Nanobody changes at a loop and helix site on DsrE

A tyrosine in a surface loop is the landmark of this site on sulfur reduction protein DsrE. It follows a glutamate, a glycine and a phenylalanine, beside helices rich in arginine.

Target: MKHLILLNDPPYGTERSFNGLRLAYALAKSDPESEITVFLMADAVLCAKTGQKTPEGFYNIERMLHRVFTVKGRVLMCGSGMDARGLTEAEVIEGASRSTMDKLAEATLAADKMLVF

Starting nanobody: QVQLVESGGGSVQAGGSLRLSCAASGQFSDDFSMGWFRQAPGKEREGVAALWKFDDETYYADSVKGRFTVSLDNAKNTVYLQMNSLKPEDTALYYCAADDGFVPNLFAESDYAYWGQGTQVTVSA

Here is the predicted structure of the unmutated complex.
Amino acid sequence: MKHLILLNDPPYGTERSFNGLRLAYALAKSDPESEITVFLMADAVLCAKTGQKTPEGFYNIERMLHRVFTVKGRVLMCGSGMDARGLTEAEVIEGASRSTMDKLAEATLAADKMLVF
Amino acid sequence: QVQLVESGGGSVQAGGSLRLSCAASGQFSDDFSMGWFRQAPGKEREGVAALWKFDDETYYADSVKGRFTVSLDNAKNTVYLQMNSLKPEDTALYYCAADDGFVPNLFAESDYAYWGQGTQVTVSA
């Protein structure tokens, strides 16, 4: 089953991106044959920026994205959103890919379920 | 349902070491969260050291960094707290706390569903 998780919110300040990544991981654990795609859009592109530091014991969005890779999840990023925020590929976690609206449309048409956070 | 049993408390002189153990009666999911908390007489309970099972990193209060080490033995379902260079200020009742799920703030007491009875640590000058 193909799941598309679209994130719009920044890594911190709300819990929406945190919960979207948590669900992505839980879906993959519940059904190992699931195909998970996380698409980062708008301020959510910042979820993939390297070097995130949070208070001791607090959750870290960069680490949660790494967990998605451990379950073979695909992470795609809106390229225009990256450009608008000055976020370069050199500043993004390994494994996350620059992408396009055409690719989001393709993923949406192919998905069995789409959830927006 | 999880039961937690702490052990390893006792009396020690300043500069000494103790190792606390927290044995869990059930198996934890990969999202298992665990924290050590302590409460000194007349003070509020505070977080000391914590971890997530899925993660290689461990987390500490500033007051114990470099002196305390938390670790997990998955085969025995047991969490340890190694306490070195103990100070009289470390005197407290030490509790282990756990949750079957991901706890977003490891030092927030309210996020943990399961608690041990506590084990006393007393550090004399």
């Amino acid at each position: 089953m193909k799941h598309l998780i679209l994130l719009n919110d920044p890594p911190y300040g709300t819990e929406r991106s945190f919960n979207g990544l948590r669900l992505a991981y839980a879906l993959a654990k519940s059904d190992p044959e699931s195909e998970i795609t996380v698409f980062l859009m708008a301020d959510a592109v910042l979820c993939a920026k390297t070097g995130q530091k949070t208070p001791e014991g607090f959750y870290n969005i960069e680490r949660m994205l790494h967990r998605v890779f451990t379950v073979k999840g695909r992470v795609l990023m809106c390229g225009s959103g990256m450009d608008a925020r000055g976020l370069t590929e050199a500043e993004v976690i390994e494994g996350a890919s620059r992408s396009t609206m055409d690719k989001l449309a393709e993923a949406t048409l192919a998905a069995d379920k789409m959830l927006v956070f | 349902q999880v039961q937690l049993v702490e052990s390893g408390g006792g009396s020690v002189q300043a500069g000494g070491s103790l190792r606390l153990s927290c044995a869990a009666s059930g198996q934890f999911s990969d999202d298992f969260s665990m924290g050590w908390f302590r409460q000194a007489p007349g003070k509020e309970r505070e977080g000391v050291a914590a971890l997530w099972k899925f993660d290689d990193e461990t987390y500490y209060a500033d007051s114990v960094k470099g002196r305390f080490t938390v670790s997990l033995d998955n085969a025995k379902n047991t969490v340890y707290l190694q306490m070195n260079s103990l100070k009289p200020e470390d005197t407290a009742l030490y509790y282990c706390a756990a949750d079957d799920g991901f706890v977003p703030n490891l030092f927030a007491e309210s996020d943990y569903a399961y608690w041990g009875q506590g084990t006393q640590v007393t550090v004399s000058a």

All structures and outcomes here were computed rather than measured, so real binding may differ. Numbering is sequential along each chain, not an antibody scheme. Both chains started with a Y59, the target's being that loop tyrosine. Changes always refer to the binder.

The first round was G101D in CDR3, where the glycine had no steady target contact. The prediction was that this would improve binding. The aspartate formed a salt bridge with target R22, probably supplying a charge partner that glycine could not. G101D was carried forward.

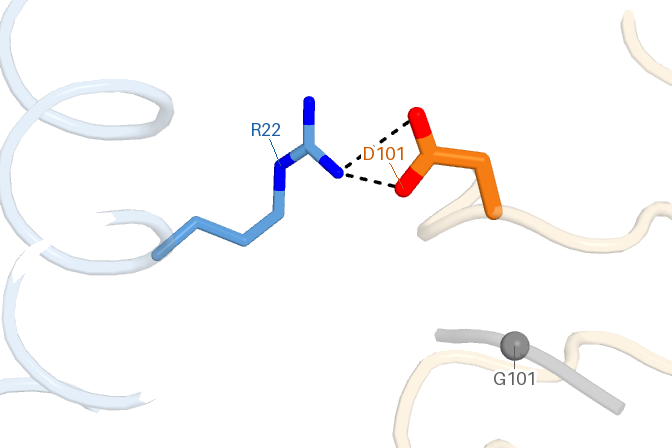
G101D beside target R22, with old side chains gray, new ones orange and target residues blue. In every panel, a dashed line is a polar contact in that particular model; the description keeps to bonds found in a majority of the models.

Next came Y59F in CDR2. The tyrosine lay against target E56 and G57 and hydrogen-bonded to target R63. The computed verdict was inconsequential. Phenylalanine kept the loop packing without the hydrogen bond, and binder F54 gained contact with target Y25. The hydroxyl seemed dispensable, but the running best stayed.

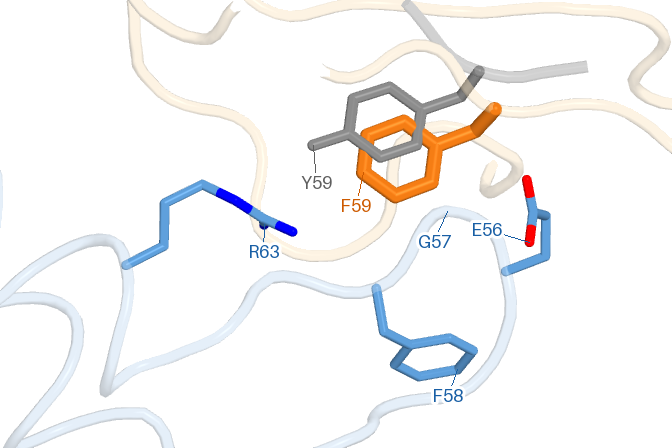
Y59F with target E56, G57, F58 and R63.

L106F replaced a CDR3 leucine that rested on target G57 and shared a backbone hydrogen bond with it. Predicted binding came out weaker than for the running best. The variant could not be placed confidently, so the cause was unclear.

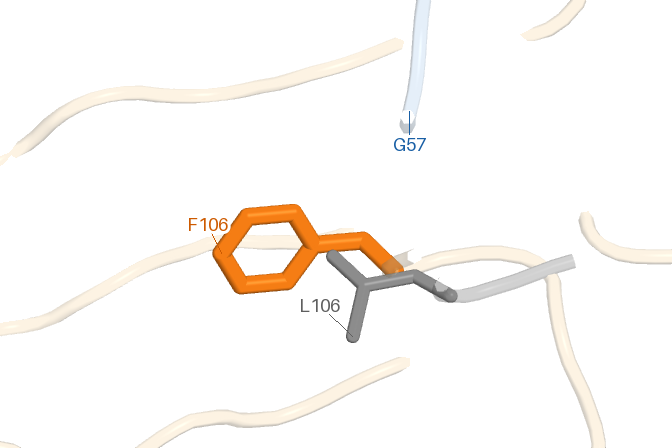
L106F with target G57.

Y59K put lysine in place of the ring contacting target E56, G57 and R63. Against the running best, this variant was predicted to bind far more weakly. No reliable pose emerged. Lysine might seem a partner for E56, but it lacks a flat face and would bring positive charge near R63.

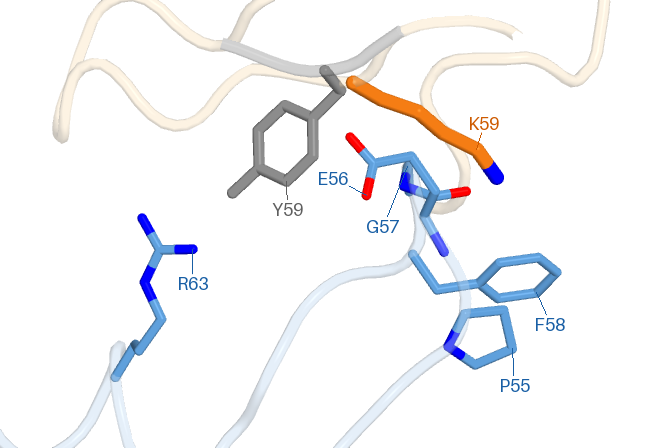
Y59K laid onto the earlier design's pose, with target E56, G57 and R63.

Y59R tried arginine at the same spot, against the target loop and R63. This was a large predicted regression, with the placement uncertain. Arginine's flat but charged tip apparently could not stand in for an aromatic ring.

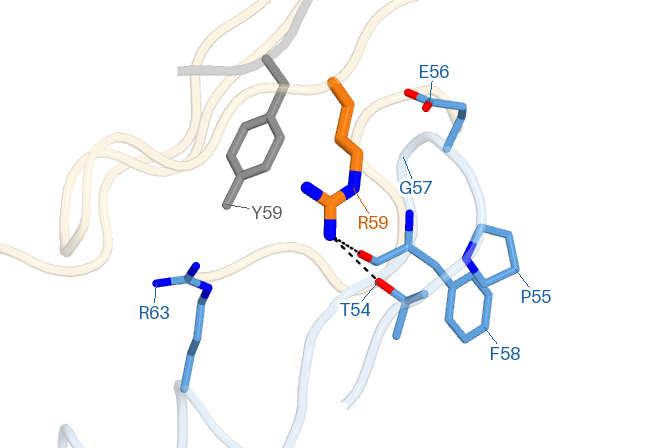
Y59R with target E56, G57 and R63.

F102S shrank a CDR3 side chain that packed against target F18, R22 and M64. Binding would probably be untouched, according to the prediction. Serine only grazed target F18, R22 and R67. The contacts did not explain why losing that packing cost so little, and the change was not kept.

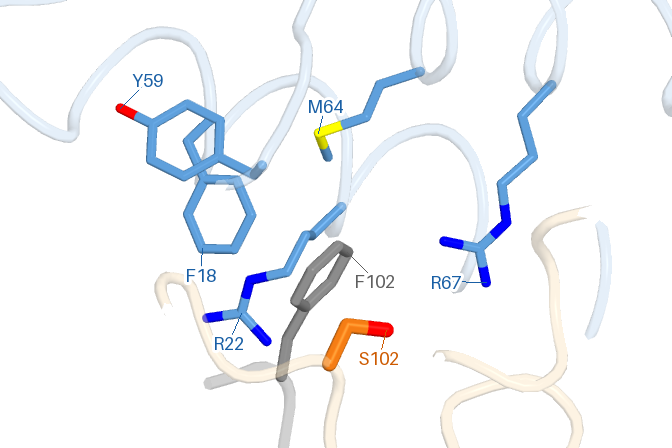
F102S with target F18, R22, M64 and R67.

Y59D+D101N+L106V altered the ring on the target loop, the salt bridge to target R22 and the leucine on target G57. The computed verdict was strongly detrimental. There was no trustworthy pose, and this round alone could not divide the blame.

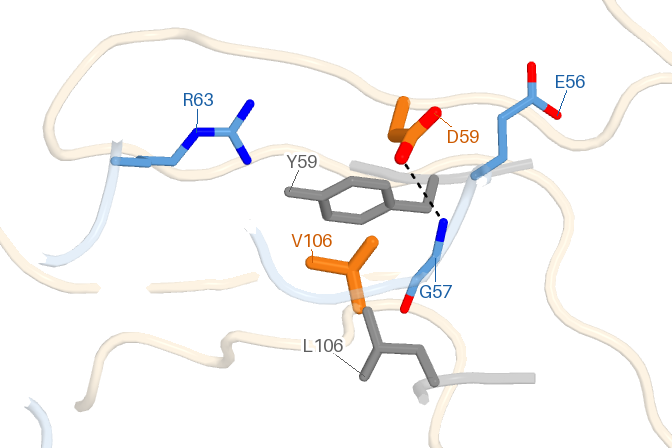
Y59D and L106V with target E56, G57 and R63.

Y59D then went in alone, again replacing the tyrosine near target E56, G57 and R63. Modelled binding came out far weaker than for the running best, with no settled pose. This change could therefore account for the previous loss by itself. With both charges faring badly here, the likely common problem was trading a neutral ring for a charged group.

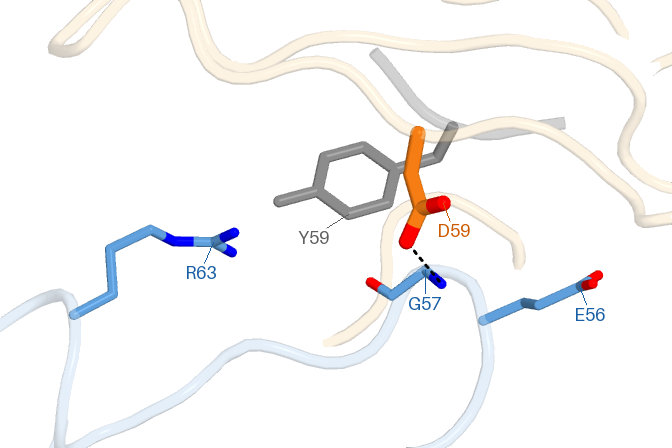
Y59D with target E56, G57 and R63.

W52Y+D55A changed CDR2, where the tryptophan touched target F58 and Y59 and the aspartate formed a salt bridge with target R63. The variant was predicted to bind much more weakly than the running best. Its position was unresolved. Losing the charge pair was a plausible cause, though neither change was isolated.

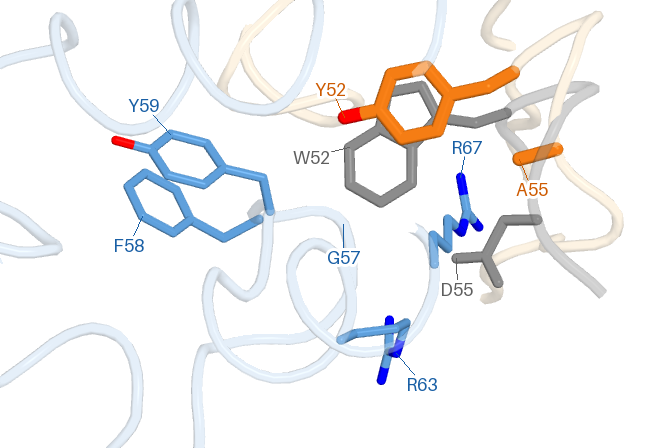
W52Y+D55A with target F58, Y59, R63 and R67.

D101S+N105V replaced the partner of target R22 and an asparagine lying against target F58. The calculation showed a large regression and no dependable pose. Serine could not preserve the salt bridge, but the branched valine might also have disturbed CDR3.

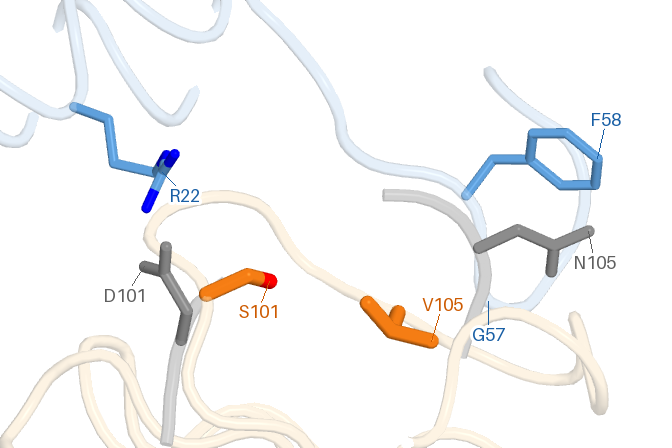
D101S+N105V laid onto the earlier design's pose, with target R22, G57 and F58.

D101S+L106F+F107L changed the residues contacting target R22, G57 and E56, respectively. With these changes, binding was expected to be badly compromised. The pose was again uncertain. Every variant that gave up D101 had fared poorly, which fitted a useful salt bridge, but each also carried other changes.

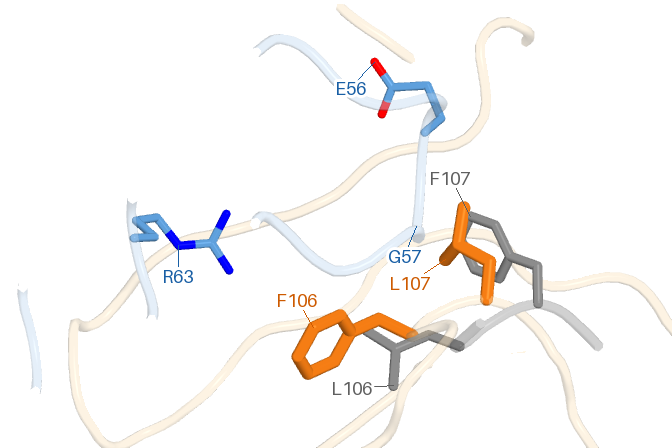
L106F and F107L with target E56, G57 and R63.

D30Y+L106V replaced a CDR1 aspartate, by then paired with target K29, and the leucine on target G57. The predicted verdict was detrimental. With no confident placement, either the lost charge or valine's branching next to the backbone could have been responsible.

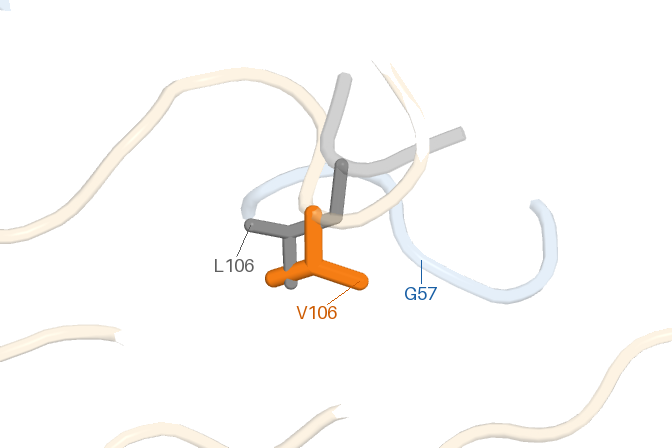
L106V with target G57.

W52F+F102L trimmed the tryptophan on target F58 and Y59 and the phenylalanine on target F18, R22 and M64. Computed binding came out far stronger than for the running best. F52 still touched target Y59, and L102 kept the phenylalanine's partners. Binder D30 gained a hydrogen bond to target Y25, and binder F54 gained packing on target R63. Smaller hydrophobic side chains may have let the loops seat better, though neither could be credited alone. Both were carried forward.

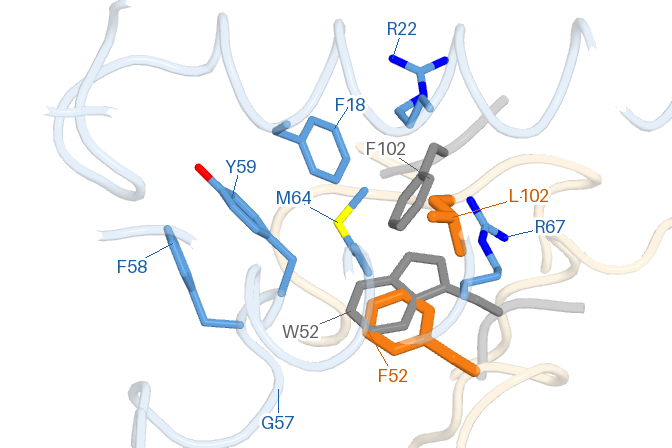
W52F+F102L with target F18, R22, F58, Y59 and M64.

Y59H+V103F+F107N changed both rings lying on target E56 and G57, plus a valine that just brushed target F18 and Y59. Compared with the new running best, predicted binding was far weaker. No reliable pose was found. More polar residues may have covered the loop poorly, or the added bulk at 103 may have crowded the interface.

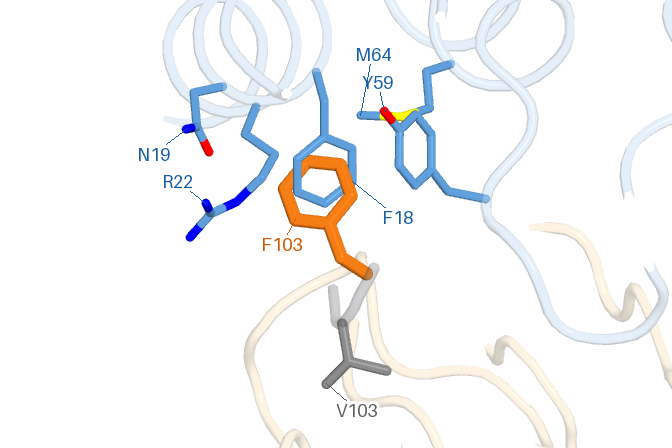
V103F laid onto the earlier design's pose, with target F18, R22, Y59 and M64.

F28I+Y59F+L106F combined a CDR1 position lacking steady target contact with the tyrosine on target E56 and G57 and the leucine on target G57. This was a predicted improvement, and all three changes were kept. I28 made no steady contact either, while F59 and F106 preserved the loop contacts, including the backbone hydrogen bond. Binder D31 took over from D30 at target Y25 and K29. That CDR1 shift may have helped, but no change was isolated. Since L106F had hurt on its own earlier, its effect apparently depended on the surrounding sequence.

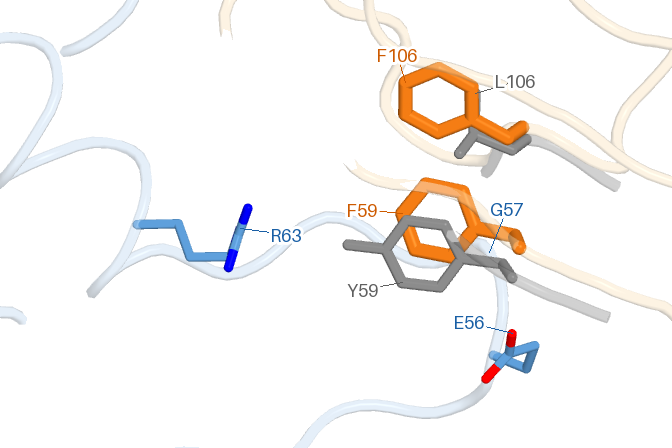
Y59F and L106F with target E56, G57 and R63.

The overall best carried F28I+W52F+Y59F+G101D+F102L+L106F. It had a confidently modelled interface and was predicted to bind far better than the start.

Final nanobody: QVQLVESGGGSVQAGGSLRLSCAASGQISDDFSMGWFRQAPGKEREGVAALFKFDDETFYADSVKGRFTVSLDNAKNTVYLQMNSLKPEDTALYYCAADDDLVPNFFAESDYAYWGQGTQVTVSA

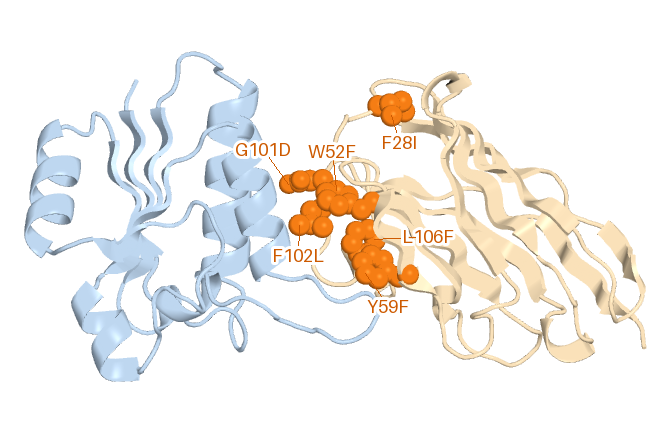
The final complex, with the target pale blue, the binder pale orange and side chains that differ from the start as orange spheres.

For this target, the predictions favored acidic side chains facing the basic helices. Binder D101 paired with target R22 and R67, D31 with target K29 and R67, and D55 and E57 with target R63. Only D101 was introduced and tested alone. Around these, the favored design had moderately sized hydrophobic residues: binder F52 on target R67, F54 on target Y25, R67 and T70, and L102 on target F18 and M64, although serine was tolerated at 102.

The target loop was best met by rings and backbone hydrogen bonds. Binder F59 and F107 covered target E56 and G57, while the backbones of binder P104 and F106 bonded to target Y59 and G57. Framework Y60 and K65 held target E56 through a backbone hydrogen bond and a salt bridge. The predictions favored tyrosine or phenylalanine at binder position 59 and argued most clearly against a charge there. They also suggested caution about removing the interface aspartates or enlarging position 106 on its own.